The target is a DUF4387 domain-containing protein.

Target sequence: MRLMDYAEVIRSKNASPFITTLDIFFSDGEKYQTVRDSEAITPQAIAELYKIPLEDVLGIWFVDECLGIKISFLKPVPSDDPTCADLYGAQQSSPLFELNID

Starting minibinder: SRFAFLRGLSKDNLIIAYMMLRGPGPPPIRTFEEFKAFKDFEEALDFFRRYNPGLSEEVFRNFYNYVIYGEDPFEEMFFDEDEEEYWYFPNR

Folding the sequences together gives this model.
């Protein structure tokens, strides 16, 4: 099954011109735990999905209390760069949608 | 509402979710008791702005009023027209 089959919400935000933050929220504790325990969401997996150096993945946080996962990384091209049109919004979370879980 | 999945959370868990949505890192505080330890609105705003420098005073005031005074501007405490963000709901 894919991450999008488990998640209630997948959200992206430009935390700064240089930092993308992704948040994944689940409506169900079992769905959250399945994704967390699968170990599919790792710095290595994020670096591969987003085609960035591993060191540019700033962190992945599993926040059990709200059934949430936070991922933050440095953008390959800053959002205020005129050449960055393809990275300006709606597309930032889409690599996560079809990430295989299990 | 896009925020409906947050209704029913305890105040502690709502503070955690709010912090999740407002910054690039992990929640720096996690409980209602920690939130109440701020002296006043201005001290709380200054703390949250160190965590999220772009935090709107209006958005944070709605959150503060909800948590401290029990007002229900629920949608308004998360909405910020100036934030560059995108929300995807796989099952909607």
């Amino acid at each position: 099954m894919r991450l999008m089959d488990y998640a209630e919400v997948i959200r992206s935000k430009n935390a700064s011109p240089f930092i993308t933050t992704l948040d994944i929220f689940f409506s169900d504790g079992e769905k959250y735990q399945t994704v967390r325990d699968s170990e599919a969401i790792t710095p290595q997996a994020i670096a591969e999905l987003y085609k960035i150096p591993l060191e540019d993945v700033l962190g992945i946080w599993f926040v059990d209390e709200c059934l949430g996962i936070k991922i933050s990384f440095l953008k390959p091209v800053p959002s205020d760069d005129p050449t960055c049109a393809d990275l300006y919004g709606a597309q930032q979370s889409s690599p996560l949608f079809e990430l295989n879980i299990d | 509402s896009r925020f409906a999945f947050l209704r029913g959370l305890s105040k502690d868990n709502l503070i955690i979710a709010y912090m999740m949505l407002r910054g690039p890192g992990p929640p720096p505080i996690r409980t209602f008791e920690e939130f109440k330890a701020f002296k006043d609105f201005e001290e709380a705003l200054d703390f949250f702005r160190r965590y999220n420098p772009g935090l709107s005073e209006e958005v944070f005031r709605n959150f503060y009023n909800y948590v401290i005074y029990g007002e229900d501007p629920f949608e308004e405490m998360f909405f910020d027209e100036d934030e560059e963000e995108y929300w995807y709901f796989p099952n909607r």

All structures and binding outcomes described here are computed predictions, not measurements.

The first variant carries A17D, P26A and Y88T, and its predicted affinity is far worse than that of its parent, the starting design. In the parent, binder Ala17 rests on target Cys66 and binder Pro26 on target Trp61, while binder Tyr88 lies against target Met4 and Phe97 and pairs its backbone with target Ile10. The variant cannot be placed reliably on the target. Lost nonpolar contact is a plausible cause, but no single replacement can be blamed.

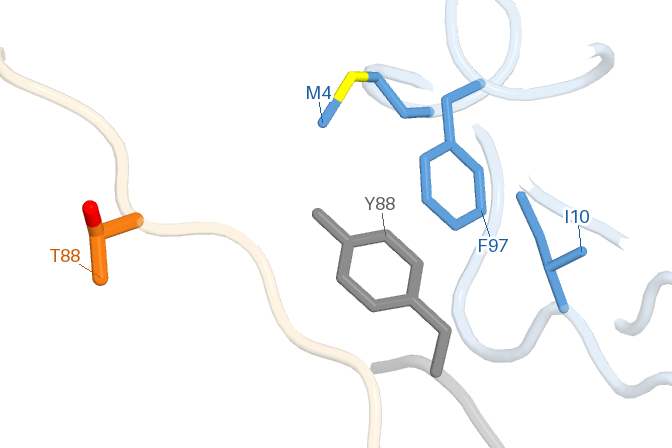
Y88T laid onto the parent's pose, with the old side chain in gray, the new one in orange, and target Met4, Ile10 and Phe97 in blue. Throughout, dashed lines are the polar contacts of just the one model drawn; the description keeps to bonds found in a majority of the models.

Consider M20A, E84L and Y88Q, which together greatly worsen predicted binding. Met20, in the binder's second helix, contacts target Phe25, Val63, Gly68 and Lys70, and binder loop residue Glu84 hydrogen-bonds to target Asn14. The new contacts are uncertain, but alanine probably fills too little of the methionine's space, leucine has no side-chain hydrogen bond to offer, and glutamine lacks the ring of binder Tyr88.

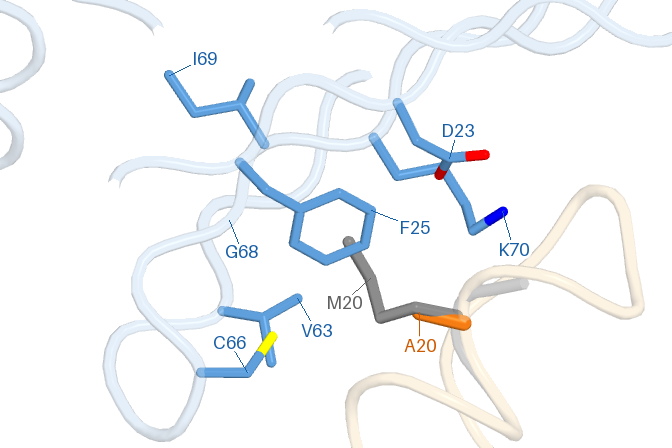
M20A among target residues including Phe25, Val63, Gly68 and Lys70.

The computed binding outcome for P24Y, compared with the parent, is a wash. This binder loop position keeps its backbone hydrogen bond to target Ser72, and the tyrosine adds contact with target Ala15. Elsewhere, binder Glu83 loses its salt bridge to target Arg11 and binder Tyr88 leaves target Met4, which may offset the addition. The parent keeps proline.

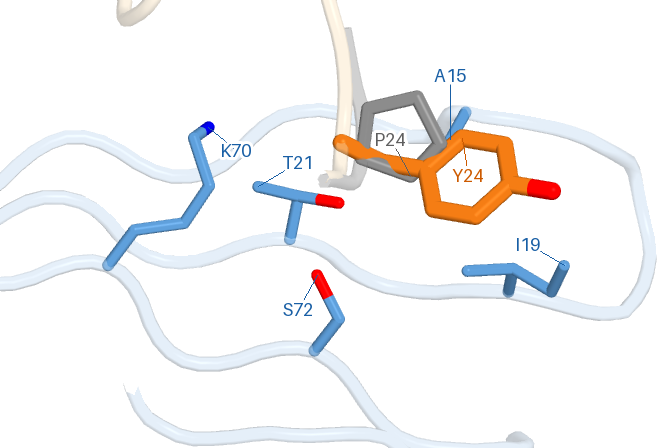
P24Y with target Ala15, Ile19, Thr21, Lys70 and Ser72.

Swapping in F5L, W87Y and P90Y is expected to make a much weaker binder. In the parent, Phe5 of the first helix covers target Val9 and Phe25, Trp87 of the strand lies on target Val9 and Arg11, and binder Pro90 meets target Met4. No dependable binding arrangement emerges for the variant. Shrinking two aromatic side chains while enlarging the proline may spoil the fit.

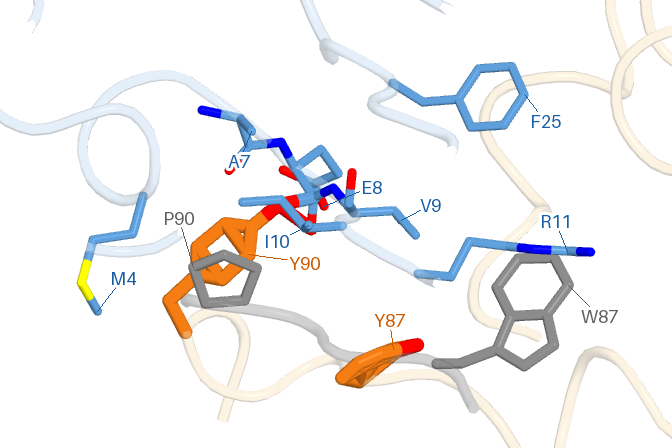
P90Y and W87Y with target residues including Met4, Val9 and Arg11.

Binding is next modelled for A17Y, M20V and Y86R, and the result is a loss relative to the parent. Binder Tyr86 originally pairs its backbone with target Ser12 and touches target Ala90. The variant's placement is uncertain, so crowding at target Cys66 and a shorter reach toward target Phe25 are only possible explanations.

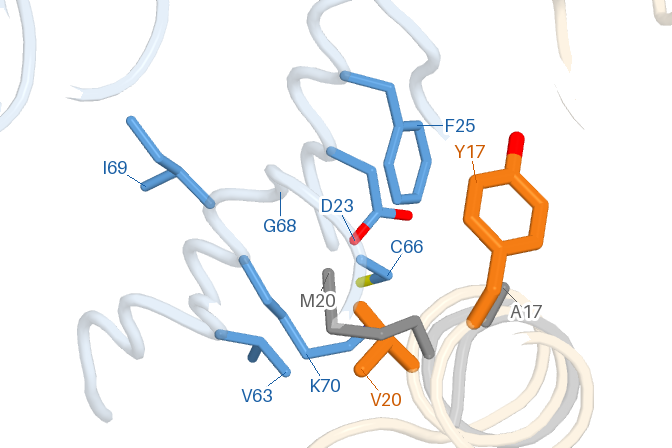
M20V and A17Y with target residues including Phe25, Val63, Cys66 and Lys70.

The next variant carries I16Y, and its predicted affinity worsens. Ile16, in the binder's second helix, sits against target Glu65 and Cys66. With tyrosine there, the binder has no well-defined position on the target, which suggests that the site accommodates a compact aliphatic group more easily than a long ring.

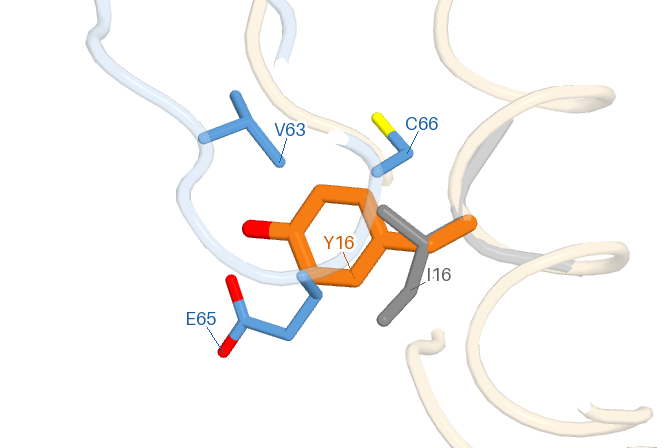
I16Y beside target Val63, Glu65 and Cys66.

Consider E84D, which improves predicted binding. Like the glutamate, binder Asp84 lies against target Asn14 and hydrogen-bonds to it through both backbone and side chain. Elsewhere, binder Phe5 gains target Glu8, while binder Ile16, Pro27 and Glu83 lose target Cys66, Val63 and Arg11, respectively. The contacts do not explain the gain, though a shorter side chain may hold the same bonds with less flexibility. This variant becomes the parent.

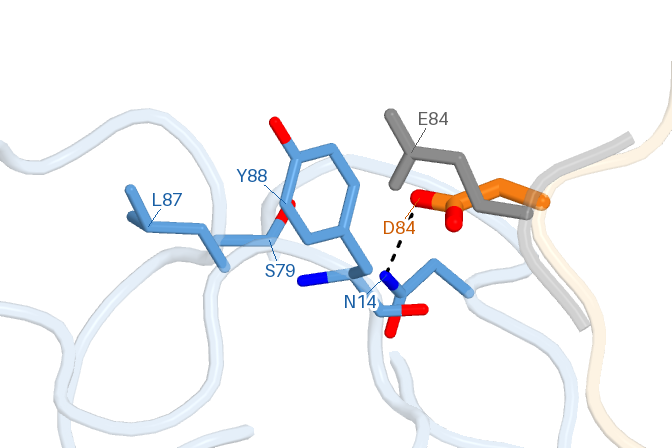
E84D with target Asn14, Ser79, Leu87 and Tyr88.

The computed binding outcome for N52Y, against the new parent, is a loss. Binder loop residue Asn52 only grazes target Lys13, and tyrosine finds no lasting partner. Binder Ile16 and Met20 gain contact with target Cys66, and binder Pro90 with target Ala7, while binder Phe5 loses target Glu8. These scattered shifts offer no clear cause.

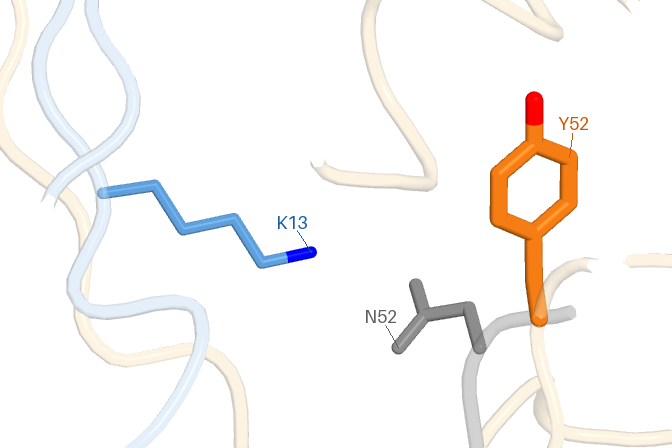
N52Y with target Lys13.

Swapping in I29L, E43D and F47Y is expected to make a much stronger binder. Position 29 is in a binder loop, and 43 and 47 are in its fourth helix; none holds a contact with the target before or after. Binder Pro27 regains target Val63, and binder Tyr86 loses target Ala90. The benefit may arise indirectly through the binder's own fold, and it cannot be assigned to one replacement. All three join E84D in the parent.

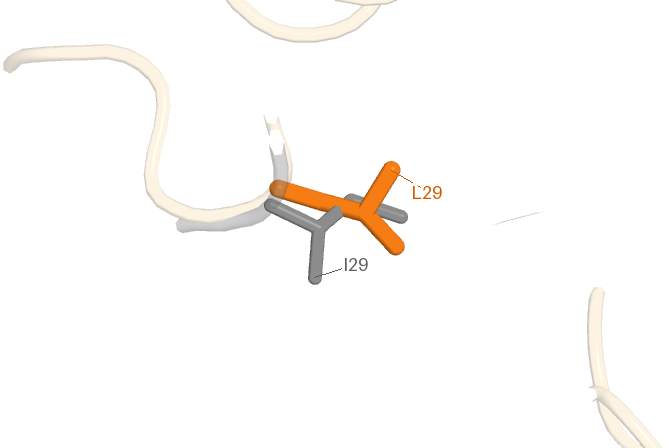
I29L, with no target residue near enough to draw.

Binding is next modelled for G23Q, and the result is a large loss relative to the parent. Binder Gly23, just after the second helix, makes a backbone hydrogen bond to target Lys70. Glutamine keeps it, so the contacts leave the loss unexplained. The loop may need a backbone shape that glycine adopts most easily.

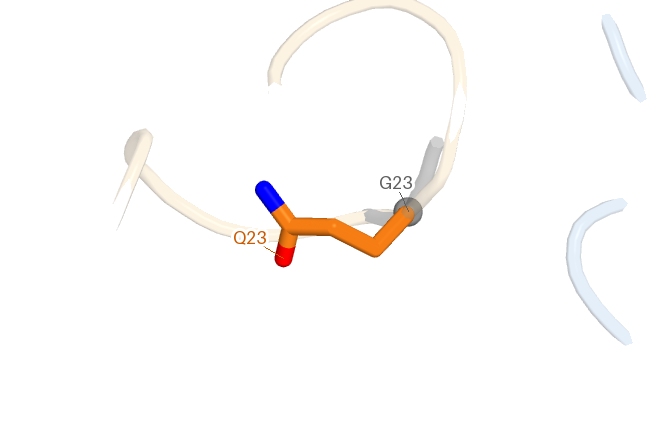
G23Q, with no target residue within drawing distance.

The next variant carries D84I, and its predicted affinity worsens. Isoleucine gives up all of the aspartate's interactions with target Asn14. Binder Phe5, Leu9 and Met20 also lose contacts, although binder Ile16 gains target Cys66 and binder Tyr86 gains the target's Tyr88 and Ala90. A branched nonpolar group seems a poor partner for the asparagine's amide.

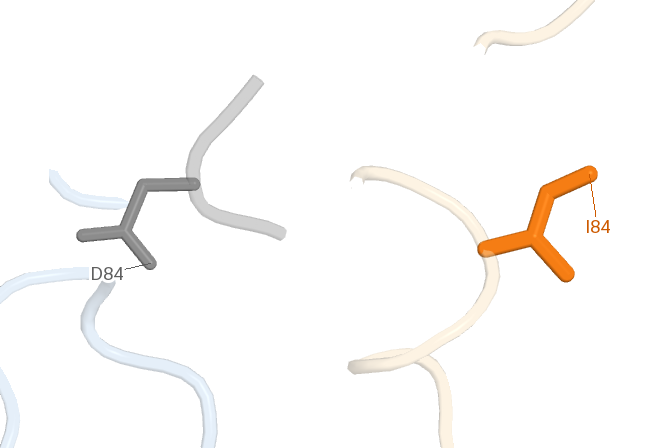
D84I with the parent laid onto the variant's pose and no target residue close enough to show.

Consider F5N, E83D and D84E, which together greatly worsen predicted binding. Binder Phe5 spans target Glu8, Val9, Phe25 and Ser27; asparagine instead hydrogen-bonds with target Glu8 and Phe26 and leans on the latter. The two acidic binder residues keep their links to target Lys13 and Asn14. New polar bonds may be a poor trade for the ring, but the variant also undoes the favorable E84D, so the cause may be shared.

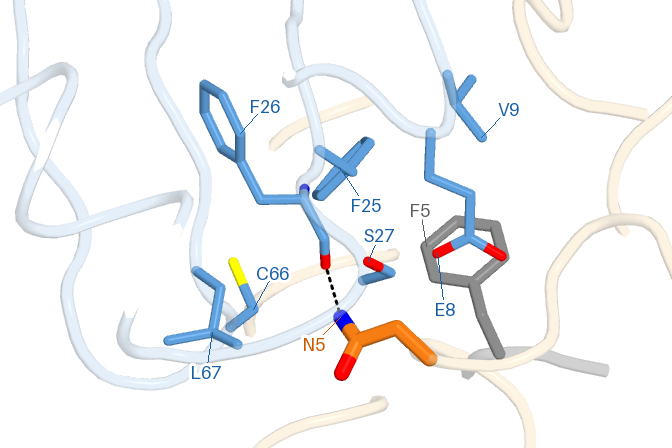
F5N with target residues including Glu8, Val9, Phe25, Phe26 and Ser27.

The computed binding outcome for F5H, compared with the parent, is a loss. Histidine still reaches target Glu8, Val9 and Ser27 but no longer meets target Phe25. As this replacement is made alone, it suggests more directly that the patch prefers a large nonpolar ring to a smaller, more polar one.

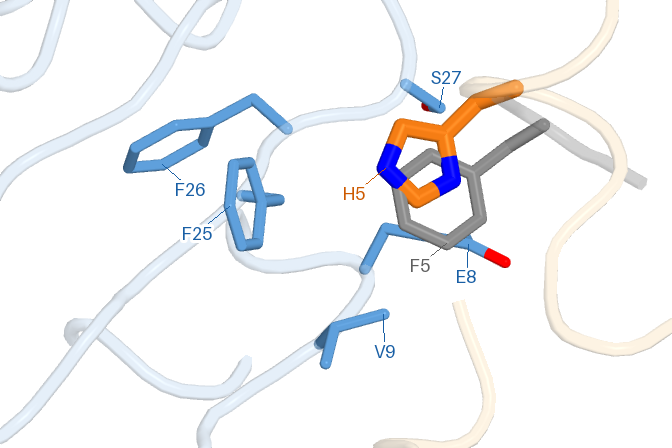
F5H with target Glu8, Val9, Phe25, Phe26 and Ser27.

Swapping in I16R, P27Y and P90V is expected to make a much weaker binder. Binder Arg16 touches target Glu65 without forming a salt bridge, and binder Arg30 loses its bridge to that glutamate. Binder Tyr27 drops the proline's contact with target Val63. Binder Val90 keeps target Met4 and adds target Ala7 and Glu8, with a backbone hydrogen bond to the latter. The losses around target Val63 and Glu65 may outweigh these additions.

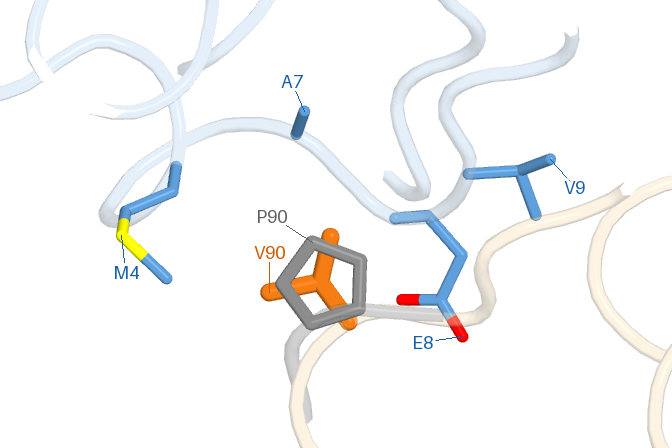
P90V with target Met4, Ala7, Glu8 and Val9.

Binding is next modelled for G23L, and the result is a large loss relative to the parent. Leucine loses the backbone hydrogen bond to target Lys70 and only brushes that residue. Since glutamine keeps the bond and also fares badly, the likelier shared problem is that this loop position tolerates a bulky side chain poorly.

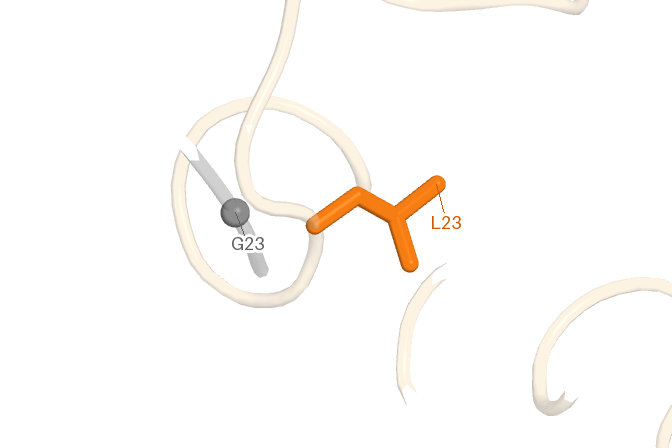
G23L, with no target residue near enough to appear.

The next variant carries R22H, D84M and Y88F, and its predicted affinity worsens. Binder His22 removes a positive charge near target Arg11 but loses the arginine's backbone hydrogen bond to target Lys13. Binder Met84 lets go of target Asn14, and binder Glu85 loses its salt bridge to target Arg11. Binder Phe88 retains target Ile10 and Phe97 and adds target Met4. The change at 84 echoes D84I, though its share of the loss is not isolated here.

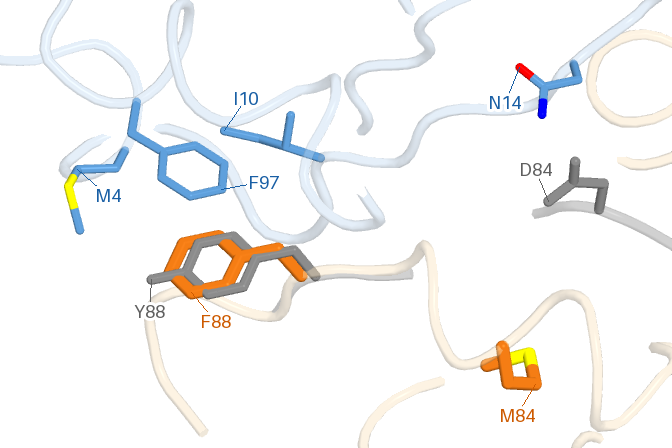
Y88F and D84M with target Met4, Ile10, Asn14 and Phe97.

The best design overall carries I29L, E43D, F47Y and E84D. It is predicted to bind far better than the starting design, and its interface is modelled with confidence.

Final sequence: SRFAFLRGLSKDNLIIAYMMLRGPGPPPLRTFEEFKAFKDFEDALDYFRRYNPGLSEEVFRNFYNYVIYGEDPFEEMFFDEDEDEYWYFPNR

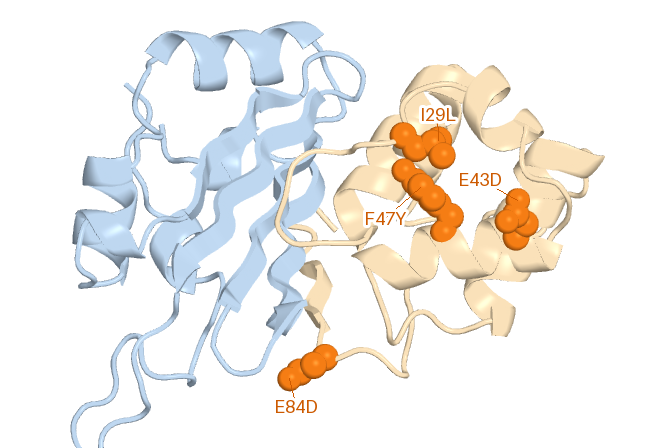
The final complex, with the target in pale blue, the binder in pale orange, and side chains that differ from the start as orange spheres.

The predictions favor a binder that combines nonpolar packing with strand pairing. Binder Phe5, Met20 and Leu21 gather on target Phe25, with a nonpolar ring preferred at 5 and, probably, a long hydrophobic side chain at 20. Compact binder Ile16 and Ala17 fit against target Glu65 and Cys66, and binder Pro26 and Pro27 cover target Trp61 and Val63. Binder Tyr86 and Tyr88 pair their backbones with target Ser12 and Ile10, while rings at binder 87 and 88 lie on target Val9 and Phe97. Of these positions, only 5 and 16 are tested by single replacements.

Among polar contacts, the predictions favor aspartate at binder 84 for target Asn14 and asparagine at binder 52 for target Lys13. The best design also keeps salt bridges from binder Arg30, Glu83, Glu85 and Arg92 to target Glu65, Lys13, Arg11 and Glu8, respectively. Glycine is preferred at binder 23, and binder Leu29, Asp43 and Tyr47 are favored as a set despite making no steady contact. The changes to avoid in the binder, on these predictions, are bulky side chains at 23, tyrosine at 16 or 52, smaller or polar residues at 5, and nonpolar residues at 84.